Designing a Minibinder for a Bacteroidota Phosphoglycolate Phosphatase

A lysine stands out in the site considered here on phosphoglycolate phosphatase from Bacteroidota. It sits in a target helix, with acidic side chains of a 65-residue minibinder gathered around it. All structures and binding effects described here come from computation rather than measurement.

Target sequence: MKEKNIFFDLDGTLLDSRERLYRLFQNLVPASKLTFDDYWALKRNKISHKEILINQFAYTAEDFTRFEQIWLNNIESAEWLSFDKPFEGVTAYLQELSKTNSLYIVTARQLEDQALQQVDKFNWNRFFEKVFVTNGLQDKFELIANSIKTSSTDWLVGDTGKDIQTGKRLGVKTAAVFSGFLSKEVLMEYKPDVIASSVLELNFNA

Starting binder sequence: GEDDFEDPFERFKYITIKVTQLSDIFKKEHGIKSSDDFDLALSWLKKYFGDEITEDLLDYILLYV

In silico complex, binder last:
């Protein structure tokens, strides 16, 4: 019945997390006049918060360490996670896809319970065989490889270069989507098998 | 304490903060600012954290922190 294993990143691939990151940044940096588009233009070009804060806001190393502590304590909290929403059309897409494929989430989230609560909030539990969470200290490759026997017809779908590299190490096909945290141009450097504007454009049978 | 280091979330936060602090020291000592610094920085950071520093962790820090 299930034809392929399909592994999805969460943030920036299935779930639009961009508002959460932007709003937390603006909350912690009240002097910031960056618009949503300005902020994400920097981030998608791999400009770190540290570079932004030191270069544009005159942060010291101590100032950045305090920002970082507050950021890490809040970015996966229920309050801030409440800004996340599925990309439009993704829930129906997952429902249909799960009828003939085994679906998985593999995410770099730190707080597994919070990630699982979001999956439940969006009614996605029934679509996914398993949700893999790195907790920051585990490798996506190892989590998948130790749990699932993959084949060359399987897919890994993500919005980061590391997702593409993980798929290649697993020997699966790679799809990059530029709906999230990196630009199309940056993602193309990792030579994915397929690149698309969103998961809705992906055809896993081609 | 040792219990703090066994909590995955507290361990992750500790490592992340230390990585960004040590990264500054590394760049200052070596005067390196190129993109080639990723592999060199990773190798250097492994002196402090061993295998707990992964490419996935460093990539996460660059994108989300």
């Amino acid at each position: 019945m299930k034809e392929k294993n399909i592994f999805f990143d969460l943030d920036g691939t299935l779930l639009d997390s961009r508002e959460r990151l932007y709003r937390l940044f603006q909350n912690l940096v009240p002097a910031s006049k960056l618009t949503f588009d300005d902020y994400w233009a920097l981030k998608r070009n791999k400009i770190s918060h540290k570079e932004i804060l030191i270069n544009q806001f005159a942060y010291t190393a101590e100032d950045f360490t305090r920002f970082e502590q507050i950021w890490l304590n809040n970015i996966e909290s229920a309050e801030w996670l409440s800004f996340d929403k599925p990309f439009e059309g993704v829930t129906a897409y997952l429902q249909e896809l799960s009828k003939t494929n085994s679906l998985y989430i593999v995410t770099a989230r730190q707080l597994e319970d919070q990630a699982l609560q979001q999956v439940d909030k969006f009614n996605w539990n029934r679509f996914f065989e398993k949700v893999f969470v790195t907790n920051g200290l585990q490798d996506k490759f190892e989590l998948i490889a130790n749990s699932i026997k993959t084949s060359s017809t399987d897919w890994l779908v993500g919005d980061t270069g590391k997702d593409i590299q993980t798929g290649k190490r697993l020997g699966v096909k790679t799809a990059a989507v530029f709906s999230g945290f990196l630009s199309k141009e940056v993602l193309m450097e990792y030579k994915p098998d397929v690149i698309a504007s969103s998961v809705l454009e992906l055809n896993f049978n081609a | 304490g040792e219990d703090d280091f066994e909590d995955p979330f507290e361990r992750f936060k500790y490592i992340t903060i230390k990585v960004t602090q040590l990264s500054d020291i590394f760049k200052k000592e070596h005067g390196i600012k190129s993109s080639d610094d990723f592999d060199l920085a990773l190798s250097w950071l492994k002196k402090y954290f061993g295998d707990e520093i992964t490419e996935d962790l460093l990539d996460y820090i660059l994108l989300y922190v």

That lysine is target K162, and its neighbours are E55, D56 and D59 of binder helix 3. Binder helix 1 runs across the target from Q110 and L137, past L72 and E68, to K50. Each candidate is made from and compared with the reference, meaning the best design so far, which at first is the starting binder.

Does D24P favour binding or disfavour it?

Prediction: It strongly disfavours it. In the reference, D24 of binder helix 1 forms a salt bridge with target K50. The variant cannot be placed reliably on the target, so the cause must be inferred: proline removes the negative charge and, lacking a backbone NH, may also distort the helix. D24 stays.

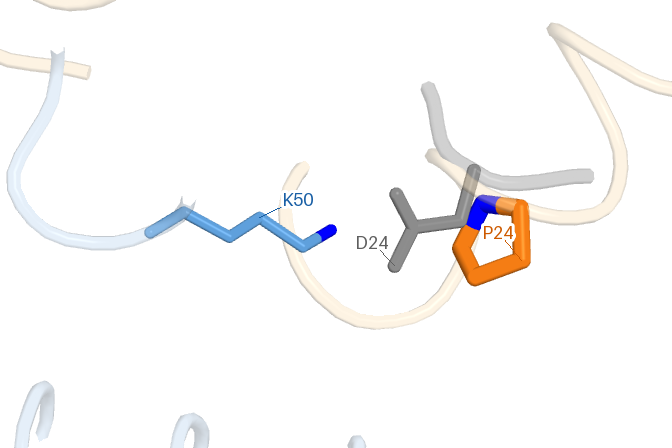
D24P is laid onto the reference pose near target K50, with the old side chain in gray, the new one in orange and target residues in blue. In every panel, a dashed line is a polar contact in that particular model; only those that persist from model to model count as bonds in the text.

Does the F12E variant lose affinity for the target?

Prediction: Yes, a great deal of affinity is lost. F12, in binder helix 1, rests against target Q110, G136 and L137, whereas the variant has no dependable bound structure. Glutamate probably suits this patch poorly, since it replaces a broad nonpolar ring with a charge that is costly to remove from water. The reference is unchanged.

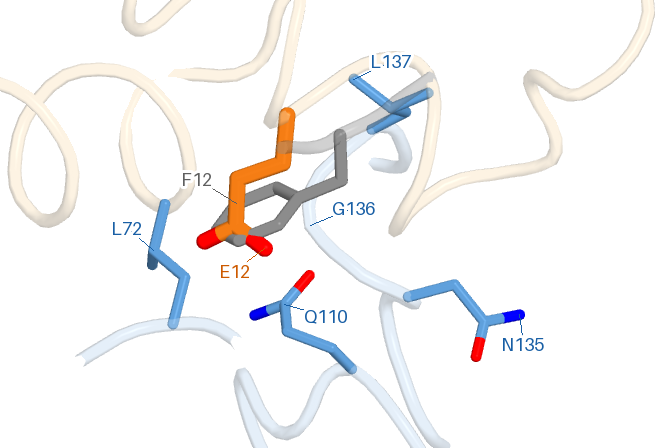
F12E is overlaid on the reference pose among target L72, Q110, G136 and L137.

Is binding gained or reduced with I15L?

Prediction: Neither; it is about the same. I15 of binder helix 1 lies against target L137, which leucine only grazes. Meanwhile, binder T54 and E55 settle against target D139 and K162, respectively. Either the original contact matters little or these gains offset its loss. The reference keeps I15.

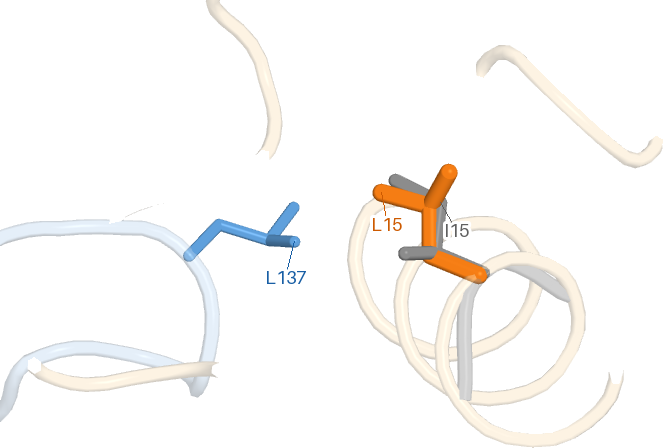
I15L is shown beside target L137.

Could Y60S weaken the interaction with the target?

Prediction: Yes, it likely weakens it. Y60 reaches from binder helix 3 to target A108. Serine only brushes target Q110, and binder L63 also loses its contact with target L182. The large ring seems to fill space that a short side chain leaves empty, and Y60 is retained.

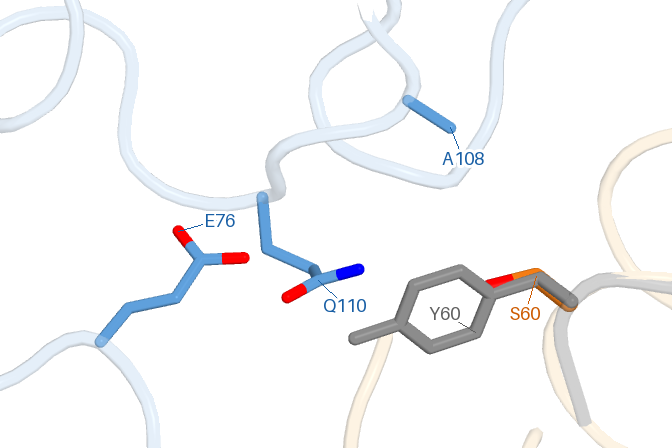
Y60S is shown with target E76, A108 and Q110.

Does Q21N/L63Q/Y64R favour binding or disfavour it?

Prediction: It disfavours it heavily. Q21 of binder helix 1 hardly meets target T65. In helix 3, however, L63 lies against target T160 and L182 and Y64 against F181, while their backbones hydrogen-bond to target K43 and W71, respectively. No credible complex emerges for the variant. Putting polar and charged groups on this largely nonpolar patch is a plausible cause, though no single substitution can be blamed. None is kept.

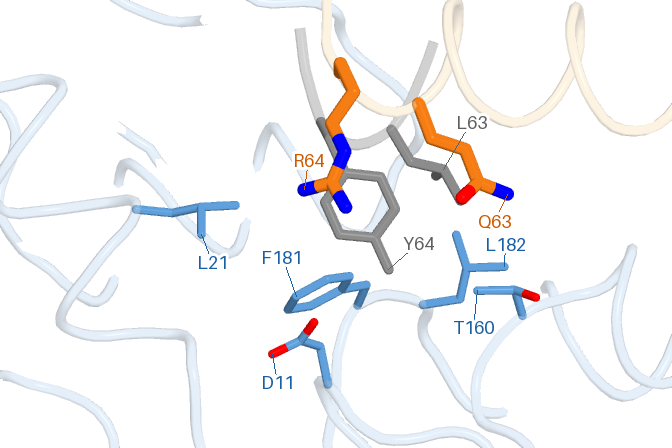
L63Q and Y64R are overlaid on the reference pose near target D11, L21, T160, F181 and L182.

Does the T20I variant lose affinity for the target?

Prediction: Yes, affinity is lost. T20 of binder helix 1 touches target F64 and E68, hydrogen-bonds to E68, and bonds through its backbone to target K50. Isoleucine keeps only the packing against E68. Farther away, binder D56 loses its salt bridge with target K162 and binder V65 leaves target E68, although binder E55 and D56 gain some packing. The missing hydroxyl is the likely problem, and T20 stays.

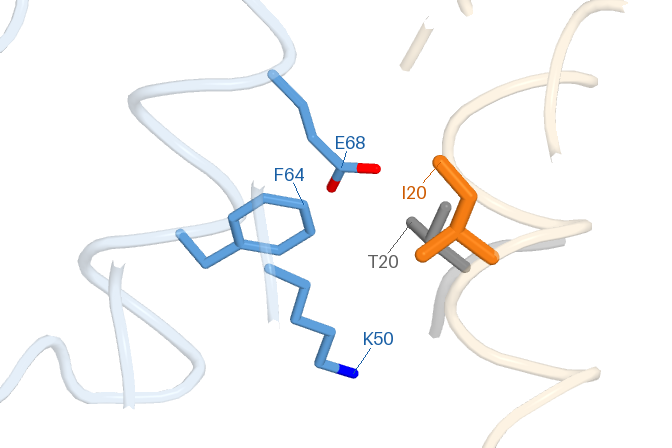
T20I is shown with target K50, F64 and E68.

Is binding gained or reduced with T20S?

Prediction: Neither; it is essentially unchanged. Serine gives up threonine's packing against target F64 and E68 but preserves the hydrogen bonds to E68 and K50, and binder V65 gains contact with target W71. Set beside the isoleucine result, this suggests that the hydroxyl matters more than the methyl group. The reference still carries T20.

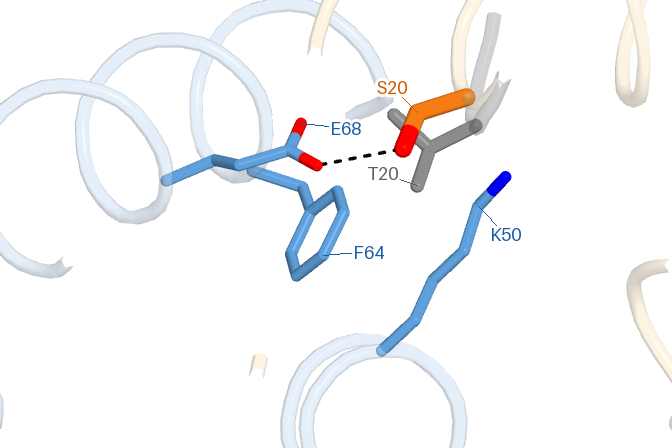
T20S is shown with target K50, F64 and E68.

Could K13L/T20Y/L62S weaken the interaction with the target?

Prediction: Yes, it likely weakens it severely. In the reference, K13 of binder helix 1 lies along target L72 and hydrogen-bonds to N73, while L62 of helix 3 only skims target K43 and S48. The variant's position on the target is uncertain. Leucine cannot form lysine's side-chain hydrogen bond, and tyrosine may be too large to place its hydroxyl where T20 does, but these effects cannot be separated. The candidate is dropped.

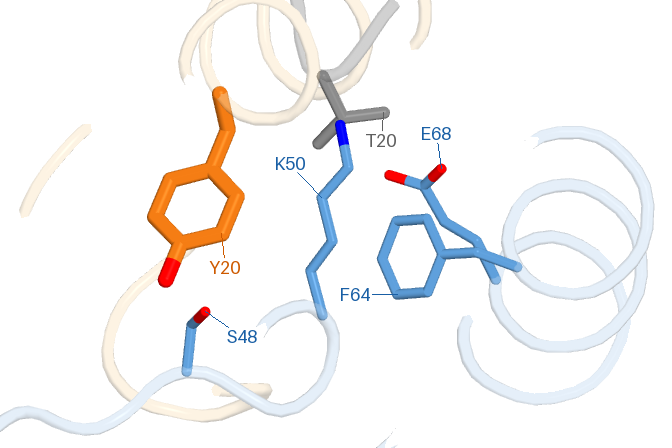
T20Y is overlaid on the reference pose beside target S48, K50, F64 and E68.

Does D56N/Y60L/V65L favour binding or disfavour it?

Prediction: It disfavours it by a wide margin. D56 of binder helix 3 forms a salt bridge with target K162 and hydrogen-bonds to the backbone of K140. Binder Y60 meets target A108, and the terminal V65 touches target E68 while its backbone bonds to H49. With no trustworthy structure for the variant, the lost charge and the lost ring are only suspects, though the latter agrees with Y60S. The reference stands.

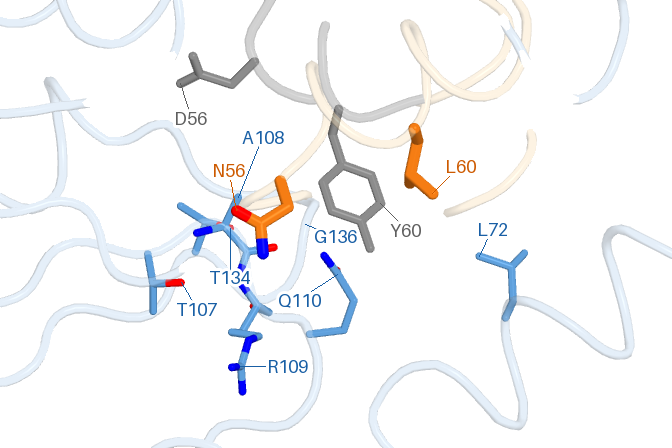
D56N and Y60L are overlaid on the reference pose near target A108, R109, Q110 and G136.

Does the D59E variant lose affinity for the target?

Prediction: No, it gains affinity. D59 of binder helix 3 simply rests against target K162. Glutamate keeps that contact, packs against target T160, and hydrogen-bonds to both T160 and the backbone of K162. Binder E55 and D56 also gain packing against target K162 and K140, respectively. Since the charge is the same, the benefit probably comes from the extra methylene, which brings the carboxylate within reach of these donors. This candidate becomes the reference.

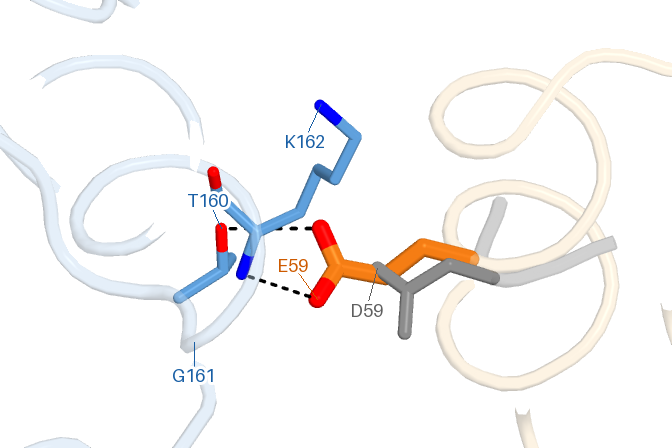
D59E is shown with target T160, G161 and K162.

Is binding gained or reduced with R11I/E52L/V65M?

Prediction: Reduced. In binder helix 1, I11 contacts target L137 as arginine does, and loop residue 52 goes from no lasting contact to grazing L137. Binder M65 keeps valine's contact with target E68, adds W71 and L72, and makes backbone-to-backbone hydrogen bonds with H49 and K50. These apparently richer contacts do not explain the loss. The substitutions are not carried forward.

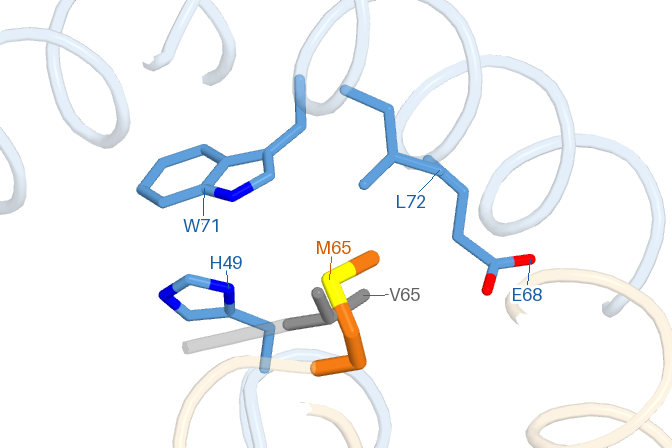
V65M is shown with target H49, E68, W71 and L72.

Could L42F/E52R/L57M weaken the interaction with the target?

Prediction: Unlikely; it should strengthen it greatly. Binder positions 42, in helix 2, and 52, in a loop, make no persistent target contact before or after. In helix 3, M57 sits against target G136, which leucine scarcely reaches. Elsewhere, binder K33 gains a salt bridge with target E51 and a hydrogen bond to the backbone of K46, and binder T54 bonds to target D139, while binder D56 stops packing against K162.

Flexible methionine may fit closely over the glycine, and the other substitutions may act through the binder's fold or charge, but the credit belongs to the set. All three join D59E in the new reference.

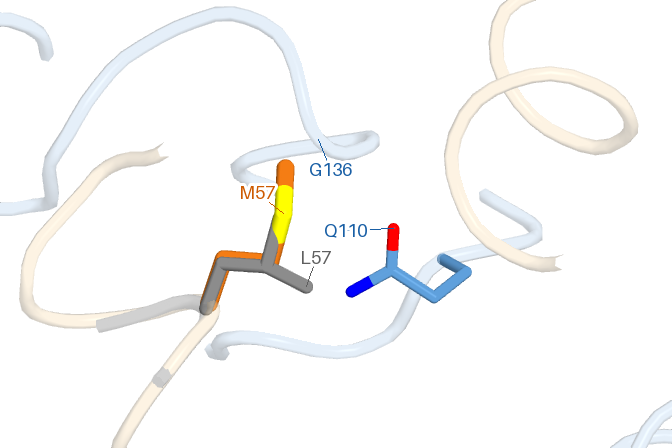
L57M is shown with target Q110 and G136.

Does T54R/Y64M/V65K favour binding or disfavour it?

Prediction: It sharply disfavours it. In the current reference, binder loop residue T54 hydrogen-bonds to target D139. Binder Y64 nestles among target D11, L21 and F181 and hydrogen-bonds to D11, while binder V65 meets target H49 and E68. The variant finds no convincing placement. Methionine offers neither tyrosine's ring nor its hydroxyl, although the new positive charges may also contribute. The reference is kept.

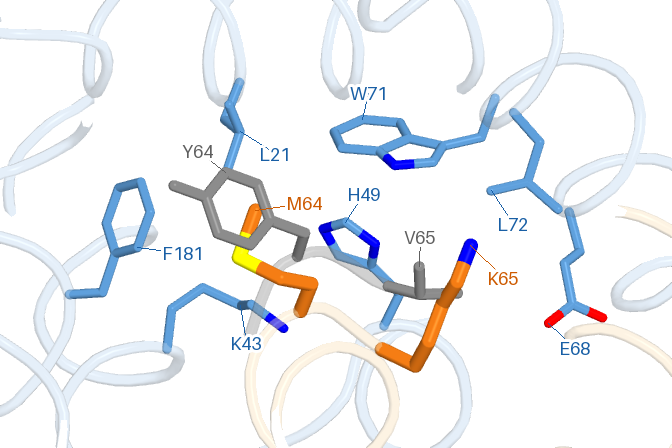
Y64M and V65K are overlaid on the reference pose near target L21, H49, E68, W71 and F181.

Does the F38W/D56F/L63R variant lose affinity for the target?

Prediction: Yes, and the loss is large. F38 of binder helix 2 leans on target K162, binder D56 hydrogen-bonds with target D139 and K140, and binder L63 lies against target T160 and F181. The variant's contacts cannot be assigned with confidence. Extra bulk at 38, a nonpolar ring at 56 or a charge at 63 could each disturb the fit. None is adopted.

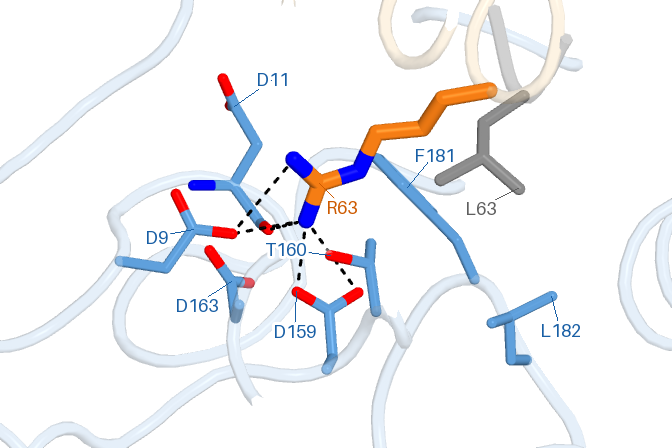
L63R is overlaid on the reference pose among target D11, T160, D163, F181 and L182.

Is binding gained or reduced with K13H?

Prediction: Reduced. Histidine still touches target L72 and packs against N73, but its hydrogen bond goes to target Q110 instead of N73. Binder F12 and I17 gain packing, while binder P8 leaves target L137 and binder K33 loses its bonds to target K46 and E51. The shorter side chain may shift how the binder sits, at a cost to distant contacts. K13 stays.

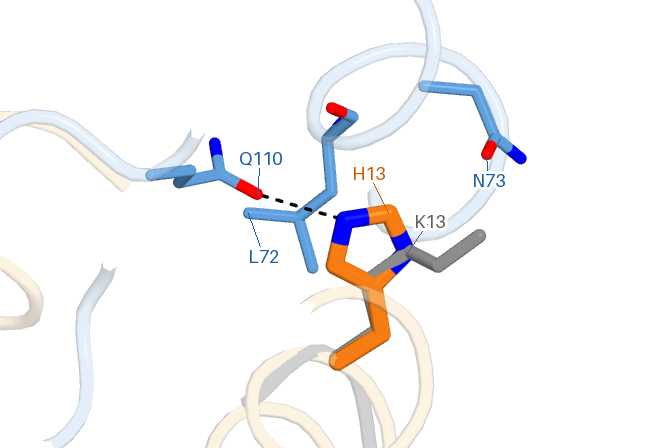
K13H is shown with target L72, N73 and Q110.

Could E55D weaken the interaction with the target?

Prediction: Yes, it probably does. At this position in binder helix 3, aspartate keeps the salt bridge with target K162. It avoids the like charge of target D139 but loses the backbone hydrogen bond to that residue. Binder T54 also loses its bond to D139, and binder K33 its links to target K46 and E51. New contacts from binder D24, F38 and D39 apparently fail to compensate, so length seems to matter as well as charge. E55 is retained.

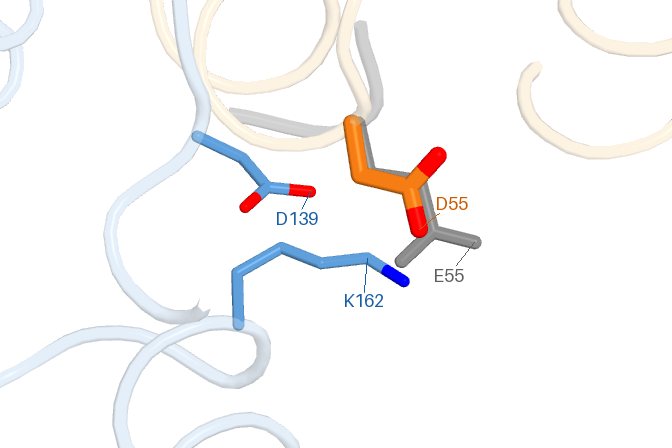
E55D is shown with target D139 and K162.

The best design overall is L42F/E52R/L57M/D59E, which is predicted to bind far better than the starting binder.

Final binder sequence: GEDDFEDPFERFKYITIKVTQLSDIFKKEHGIKSSDDFDLAFSWLKKYFGDRITEDMLEYILLYV

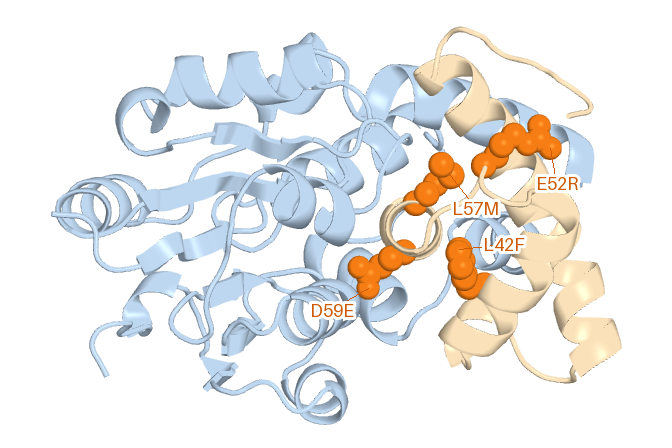
The whole final complex shows the target in pale blue and the binder in pale orange, with the side chains changed by L42F/E52R/L57M/D59E as orange spheres.

Around target K162, the predictions favour an acidic face on binder helix 3: glutamate at 59 to reach target T160 and the K162 backbone, glutamate at 55 for the salt bridge, and probably aspartate at 56 beside the K140 backbone. They prefer tyrosine to serine at binder position 60, and they favour F42, R52 and M57 as a group. Binder L63 and Y64 appear to suit the surface around target F181, although they are only ever replaced alongside other residues.

Along binder helix 1, the predictions favour a nonpolar ring at 12, lysine at 13 for target N73, a small hydroxyl-bearing side chain at 20 for target E68, and aspartate at 24 opposite target K50. They argue against proline at 24, a negative charge at 12, bulkier side chains at 20, shorter ones at 13, 55 or 60 and, less certainly, polar or charged replacements at 63 and 64.